Engineer: The starting design is a nanobody against a putative PIN family toxin component of a toxin-antitoxin system, from unclassified Candidatus Omnitrophota.

The target, possibly a single domain of that protein: MKAAIDTNVIVSGLIKSPSCRKVIRALEKKEFVAVVSPAIISELVGVISRPKFKGAINQEIASKIVYALKSQALLVRPSVKIDAIKADPDDNMFLEAAITAKANVIVSMDKHLLALVTFRNIPIVLPEEFLKRLHRACR

The starting nanobody: QVQLVESGGGLVQAGDSLRLSCAASGRRDVFYIMGWFRQAPGKERERVASIFSEGSITDYADSVKGRFTISRDNAKRTLYLQMNTLKPEDTAVYYCAAREGGGRDYWGQGTQVTVSS

A model of the two together, with the target as the first chain:
């Protein structure tokens, strides 16, 4: 299963969210293939370095996740520009990566992404829904 | 068990308006999002509009923006699609859909909308 993971899911999992933490665990156990682009990795590194997250995030664990994404994820370099999200244009990069990699799912907690429901037949789902889909597929 | 039933489809002329309804029955609403989809002959099903359960965010396909309005009535457990300025390209079977937080999608049977030129 190929999945594009919104940075807010990774950050929330590093802080305290049980469902987002399970997504991180599934990534560490190689239960799915994360889809990334240079832009997605750059955003994640930028977000986890922000002062407001400094005391809430274990930096050693965060570095391991960034390393796992760089070493294990399916890296794509999208050439298509998507403008489906007007309220937060940076979120379009997850759509671009997912389309380019032919991802099976996009995982997010962002209401603007979730409001698309699906994008070109790729479902956009909450972390808990992703975990249920993942466990059905792995059986 | 949840059941979604669409109504309000029909045959109309270009420029006309139609209002679709989707009634939910069975177990209580735990949906976080509902939407309207459509499928024309020989085409893949596409999203038309969606709305969060609390109504805070709506979203529309580019092809229907400004012409269609999604809304809901929680007391009646009913989802609506107001379709104005209909075009022949809007001809399709229209489906109501709902997604619960636990990962299940529910679909209606569909209602035919035909727009003649």

How does it sit?

Analyst: All structures and binding effects here are predictions from evaluating modelled interfaces, not measurements. Numbering is sequential along each chain, with no antibody scheme.

The nanobody covers the target's C-terminal region. Its CDR2 lies over target Lys111 through Ala115, while Ile33 in CDR1 and framework Phe37 and Arg47 gather around target Ala115 through Val117. Tyr32 and CDR3 reach toward target Glu129.

Engineer: What does p.Tyr32Asn do in CDR1?

Analyst: It is predicted to destabilize the complex. The tyrosine rests against target Leu126 and hydrogen-bonds to Glu129. Asparagine is probably too short to do both, though the variant has no reliable pose to confirm that.

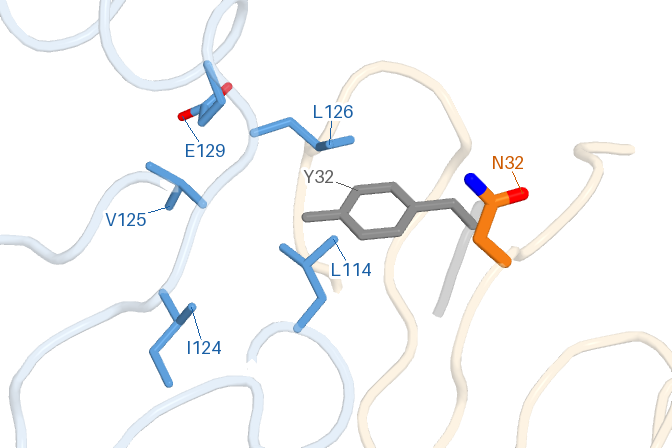
Binder mutation p.Tyr32Asn near target Leu114, Leu126 and Glu129, with the old side chain gray, the new one orange and target residues blue. Throughout, dashed lines are the polar contacts of just the one model drawn; the text goes by what most predictions agree on, which may be fewer bonds.

Engineer: And p.Ile57Val, in CDR2?

Analyst: The calculation is essentially indifferent, so the starting design remains the current lead. Isoleucine touches target Lys111 and His112, and valine keeps only Lys111. Binder Asp105 also ceases to sit near the like-charged target Glu129. Either the changes offset each other or neither matters much.

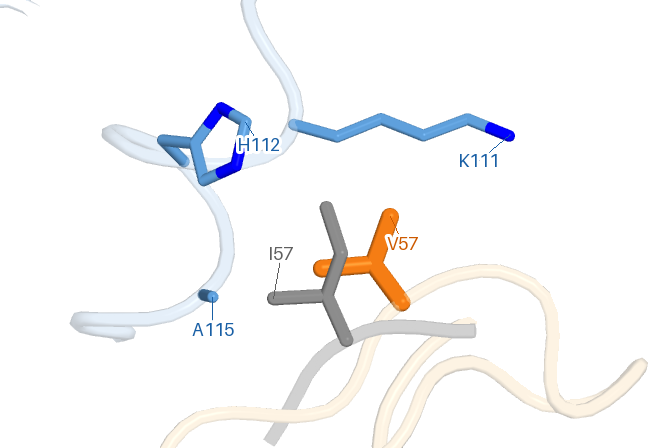
Binder mutation p.Ile57Val beside target Lys111, His112 and Ala115.

Engineer: How does p.Ser50Arg fare?

Analyst: It is disfavored by the calculation. This CDR2 serine hydrogen-bonds to the backbone of target Ala115, which puts it close to the target surface. The variant's placement is uncertain, but a long, charged arginine plausibly has no room there.

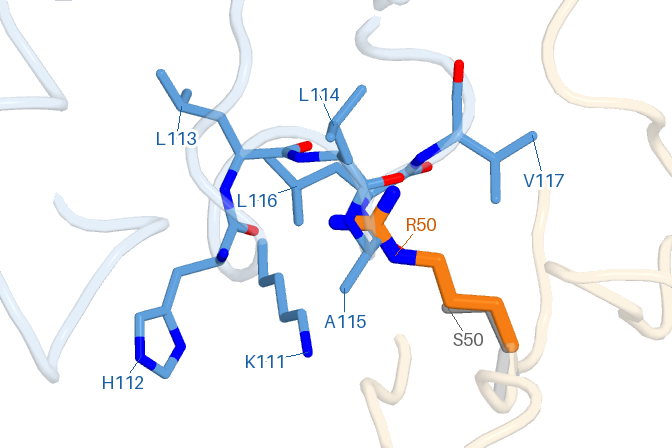
Binder mutation p.Ser50Arg, laid onto the earlier pose, with target Lys111 through Val117.

Engineer: What about p.Phe52Gly, in the same loop?

Analyst: That is predicted to destabilize the complex. The ring lies against target Lys111, Leu114 and Ala115, a helical patch where even lysine offers a hydrocarbon stem. No dependable pose emerges with glycine, which would presumably leave that patch uncovered and loosen the loop.

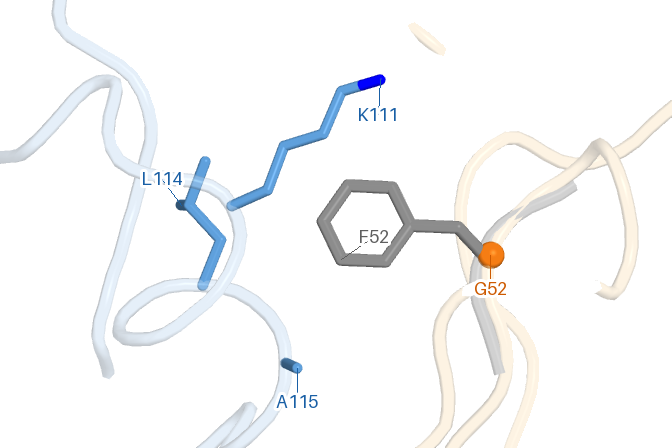
Binder mutation p.Phe52Gly, laid onto the earlier pose, with target Lys111, Leu114 and Ala115.

Engineer: In CDR3, what comes of p.Gly102Trp?

Analyst: The calculation disfavors it. The glycine's backbone hydrogen-bonds to target Lys132. Tryptophan may crowd the site or restrict a backbone shape that glycine allows, but the variant is too poorly placed to tell.

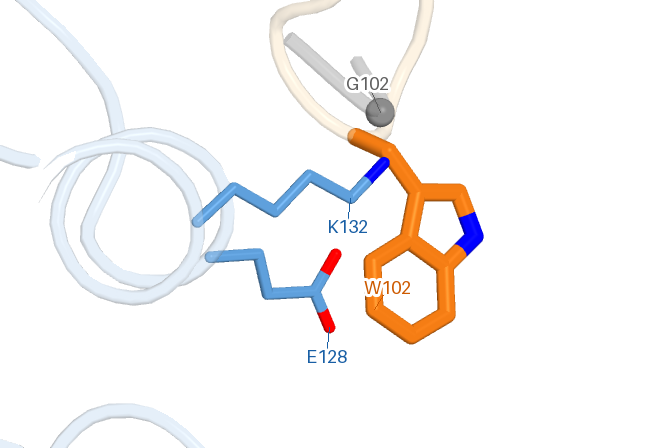
Binder mutation p.Gly102Trp near target Glu128 and Lys132.

Engineer: What happens with p.Glu54Leu?

Analyst: It is predicted to destabilize the complex. This CDR2 glutamate forms a salt bridge with target Lys111. The model cannot settle on a pose with leucine, and losing the charge pair is a likely reason.

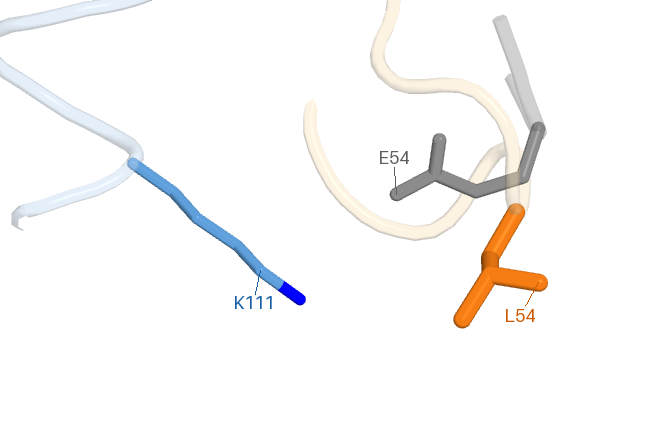
Binder mutation p.Glu54Leu beside target Lys111.

Engineer: And p.Arg99Tyr, in CDR3?

Analyst: This variant is disfavored. The arginine hydrogen-bonds to the backbone of target Val117 and Ile124, and both packs against Glu129 and forms a salt bridge with it, despite the nearby positive Arg133. Tyrosine yields no trustworthy pose, probably because a rigid, neutral ring cannot replace arginine's reach and spread of hydrogen-bond donors.

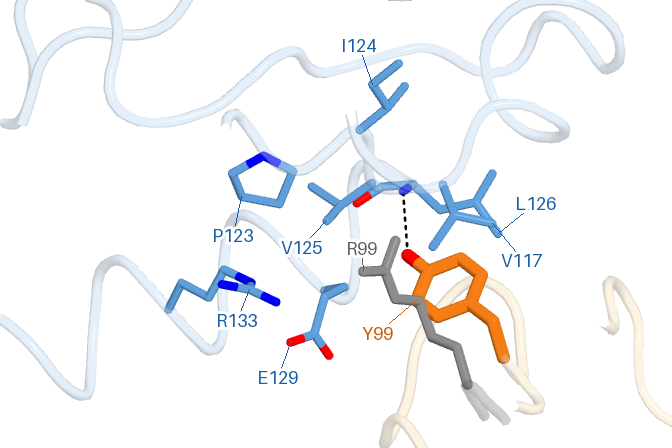
Binder mutation p.Arg99Tyr among target Val117, Ile124, Glu129 and Arg133.

Engineer: How does p.Tyr32Leu compare with the current lead?

Analyst: It is predicted to destabilize the complex, and its pose is unresolved. Leucine could offer a nonpolar surface to target Leu126 but no hydrogen bond to Glu129. Together with the asparagine result, that suggests this arrangement uses both the tyrosine's ring and its hydroxyl.

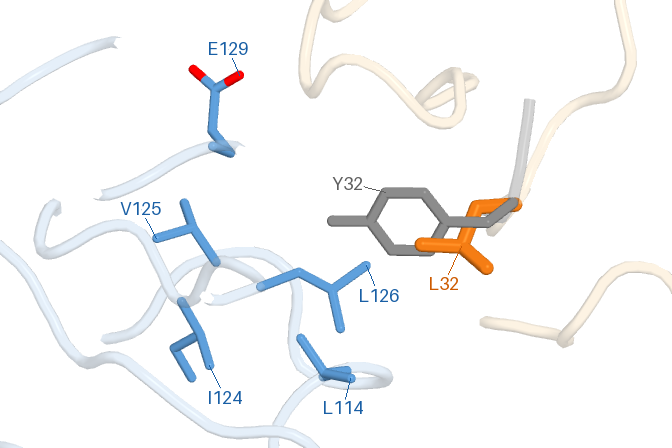
Binder mutation p.Tyr32Leu near target Leu114, Leu126 and Glu129.

Engineer: What if p.Phe52Leu, p.Glu54Thr and p.Asp59Gln come together in CDR2?

Analyst: The calculation disfavors the combination and gives no firm placement. It shrinks the side chain covering target Lys111, Leu114 and Ala115, removes the charge paired with Lys111, and alters binder Asp59, which touches Ala115. The first two changes echo earlier losses, but no single mutation can be blamed.

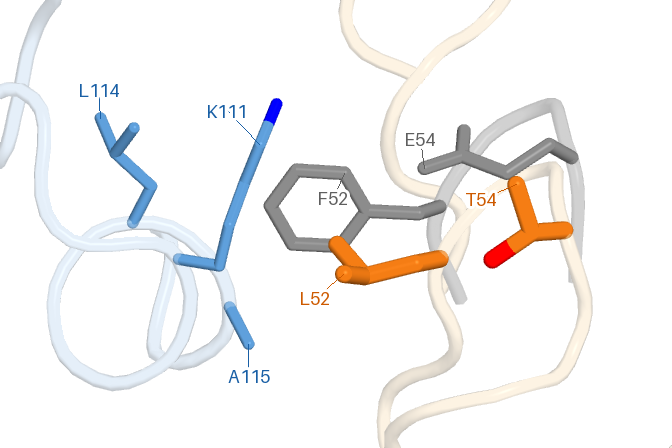
Binder mutations p.Phe52Leu and p.Glu54Thr with target Lys111, Leu114 and Ala115.

Engineer: What does p.Asp105Val do in CDR3?

Analyst: It is predicted to stabilize the complex and becomes the current lead. The aspartate sits near target Glu129, negative beside negative, whereas valine packs against target Val117. Trading a likely repulsion for a hydrophobic contact could explain the gain.

The pose also shifts. Binder Ile33 gains contact with target Leu114, Phe37 with Leu116, and framework Glu44 with Arg120. Meanwhile binder Phe52 leaves target Leu114, Ile57 leaves Lys111, and Asp59 leaves Ala115. The benefit may therefore belong partly to the new seating.

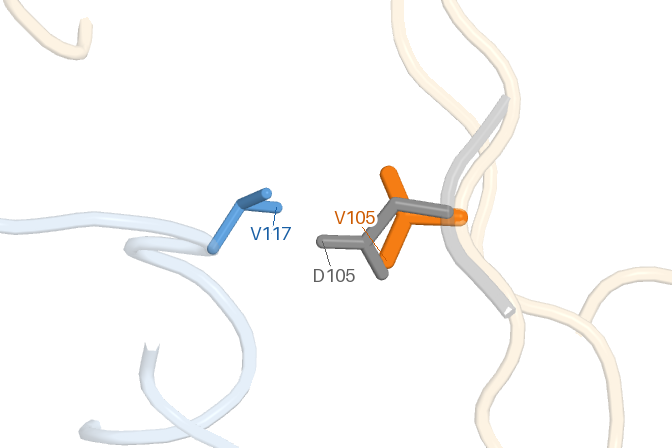
Binder mutation p.Asp105Val beside target Val117, with the old binder laid onto the new pose.

Engineer: On that background, what about p.Ser50Tyr, p.Phe52Met and p.Arg99Tyr together?

Analyst: They are strongly disfavored by the calculation, with no credible pose. In the current lead, binder Ser50 grazes target Ala115, and Phe52 covers Lys111, His112 and Ala115. Binder Arg99 lies against target Leu114 and hydrogen-bonds to the backbone of Ile124. Crowding, loss of the ring and loss of that bond could all contribute. Only p.Arg99Tyr has appeared alone, and that was in the starting design.

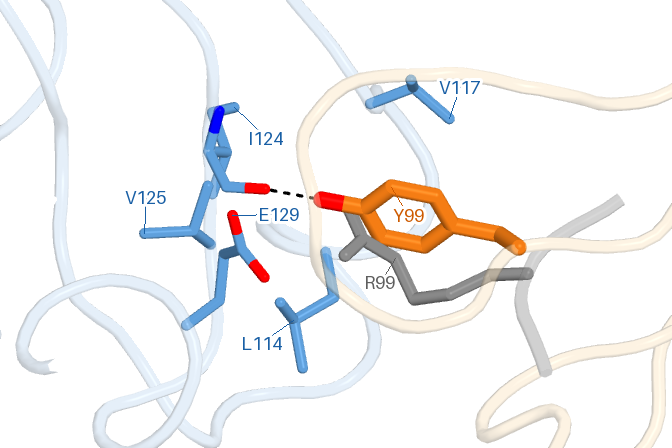
Binder mutation p.Arg99Tyr with target Leu114, Val117, Ile124 and Glu129.

Engineer: And p.Gly101Ser, in CDR3?

Analyst: It is favored by the calculation and is carried forward into the current lead. Glycine and serine both just brush target Leu126, so the contacts don't explain the gain. Serine might limit the loop's flexibility, but that is conjecture.

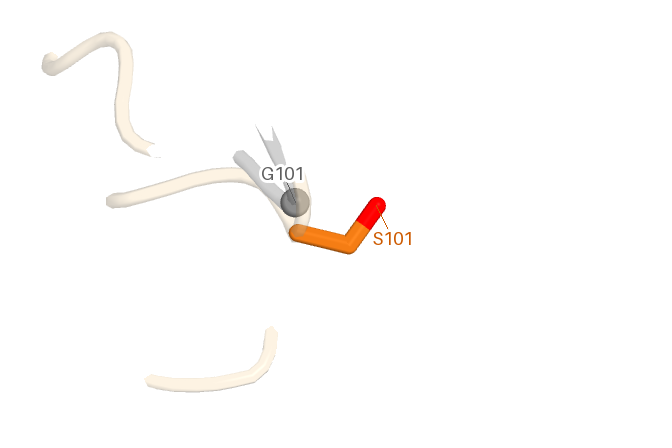
Binder mutation p.Gly101Ser, with no target residue close enough to be drawn.

Engineer: Next door, how does p.Gly102Phe do?

Analyst: It is predicted to destabilize the complex. The glycine only skims target Leu126. Phenylalanine packs against Glu128, while binder Glu44 loses its contact with target Arg120. An acidic residue is an unpromising partner for a nonpolar ring, and with tryptophan also disfavored, this position seems to tolerate aromatic bulk poorly.

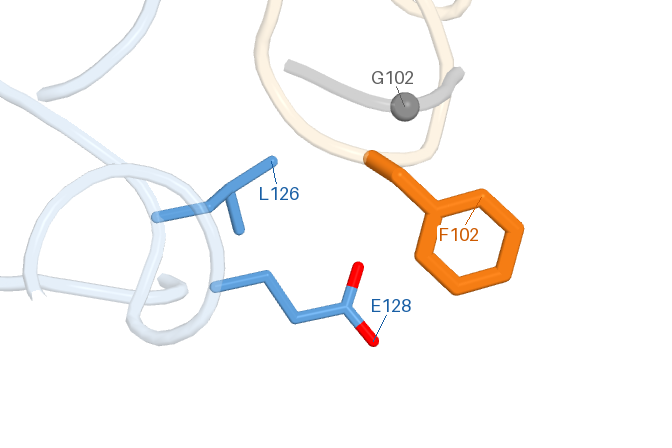
Binder mutation p.Gly102Phe near target Leu126 and Glu128.

Engineer: What is the effect of p.Tyr32Ser?

Analyst: Predicted stability is about unchanged, and the current lead keeps its tyrosine. That residue now makes only glancing contact with target Leu114 and Leu126, and serine makes no lasting contact. The contrast with asparagine and leucine probably reflects the shifted pose, in which the tyrosine no longer bonds to target Glu129. A position's importance can change when the binder moves.

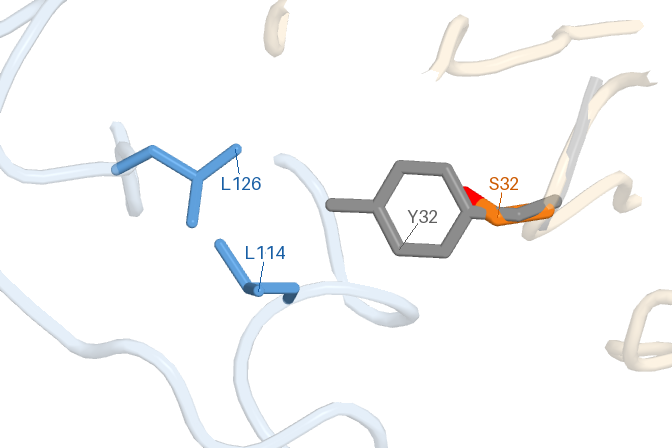
Binder mutation p.Tyr32Ser near target Leu114 and Leu126.

Engineer: What about p.Gly55Asp and p.Ile57Ser in CDR2, with p.Glu100Asp in CDR3?

Analyst: The set is predicted to stabilize the complex, and all three join the current lead. None of the old residues holds a steady contact with the target. Now binder Asp55 forms a salt bridge with target Lys111, Ser57 lightly touches the same lysine, and Asp100 still has no steady partner. The added charge pair is an appealing explanation, but no variant separates it from the other changes.

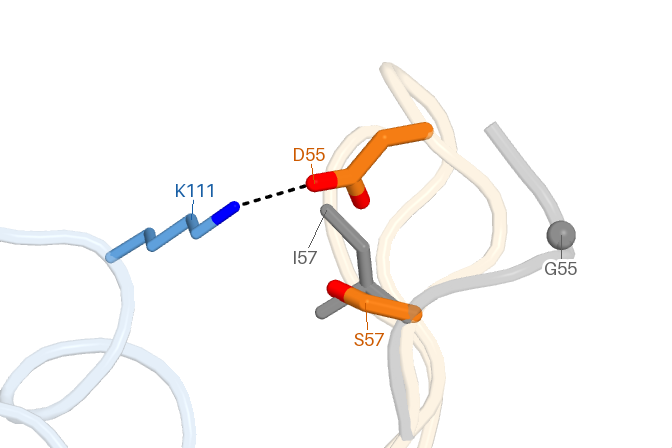
Binder mutations p.Gly55Asp and p.Ile57Ser beside target Lys111, with the old binder laid onto the new pose.

Engineer: How does p.Ser50Lys fare?

Analyst: It is predicted to destabilize the complex substantially. The serine makes only slight contact with target Ala115, and lysine leaves the pose undetermined. Arginine, lysine and the combination containing tyrosine all put a much larger residue here, so lack of space is the simplest inference. A small residue can matter for the room it leaves.

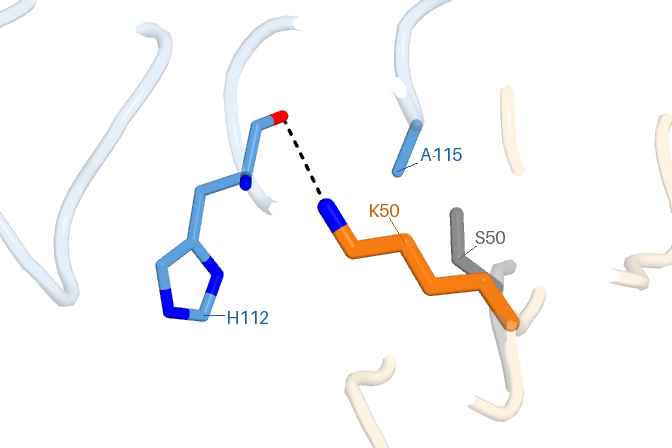
Binder mutation p.Ser50Lys near target His112 and Ala115.

Engineer: And p.Arg104Asp, in CDR3?

Analyst: The calculation finds little difference, so it is not carried forward. The arginine has no persistent target contact, while aspartate comes near the like-charged target Glu129. Any repulsion appears small, perhaps because the position is exposed to solvent.

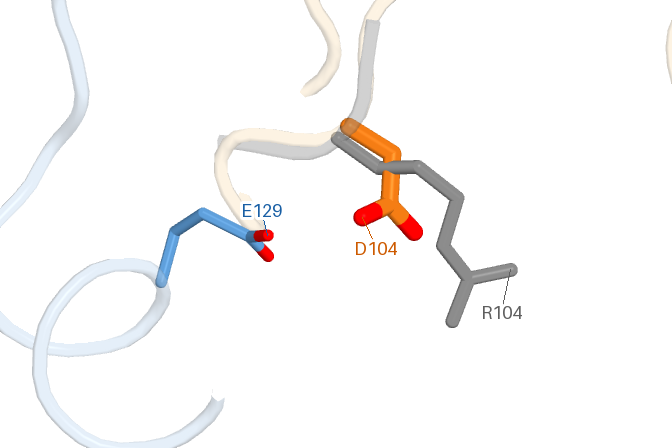
Binder mutation p.Arg104Asp near target Glu129.

Engineer: Which design is best overall?

Analyst: The one carrying p.Gly55Asp, p.Ile57Ser, p.Glu100Asp, p.Gly101Ser and p.Asp105Val. The calculation favors it over the start by a wide margin, although its interface is predicted with only moderate confidence.

Its sequence: QVQLVESGGGLVQAGDSLRLSCAASGRRDVFYIMGWFRQAPGKERERVASIFSEDSSTDYADSVKGRFTISRDNAKRTLYLQMNTLKPEDTAVYYCAARDSGGRVYWGQGTQVTVSS

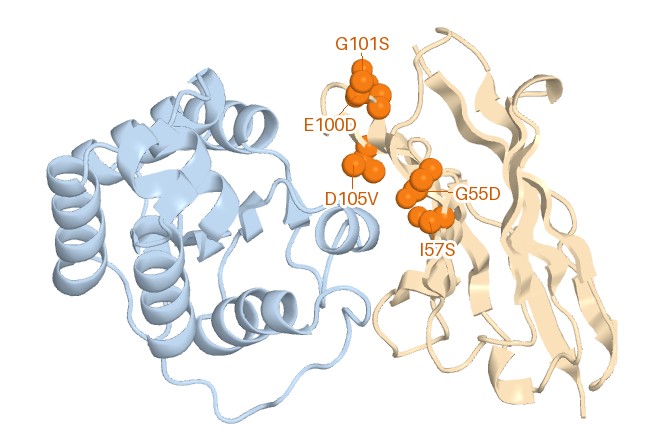
The whole final complex, with the target pale blue, the binder pale orange and side chains that differ from the start as orange spheres.

Engineer: So what does this target want from a binder?

Analyst: The predictions favor nonpolar cover for target Leu114 through Val117 and the adjoining helix surface. Binder Ile33 meets target Lys111, Leu114 and Ala115, and the aromatic Phe52 covers Lys111, His112 and Ala115. Binder Phe37, Val105 and Trp107 surround target Val117, with Phe37 and Arg47 against Leu116.

Around that patch, they favor acidic partners for target Lys111, supplied by binder Glu54 and Asp55, and an arginine at binder position 99, which hydrogen-bonds to the backbone of target Leu114 and Ile124. Framework Asp62 also pairs with target Lys86, and Glu44 rests against Arg120, though neither is tested by mutation.

They favor small residues at binder positions 50 and 102, serine over glycine at 101, and valine over aspartate at 105. Positions 32, 57 and 104 look more forgiving, although for 32 that holds only in the shifted pose. What they disfavor is a long side chain at 50, an aromatic ring at 102, or giving up Phe52, Glu54 or Arg99.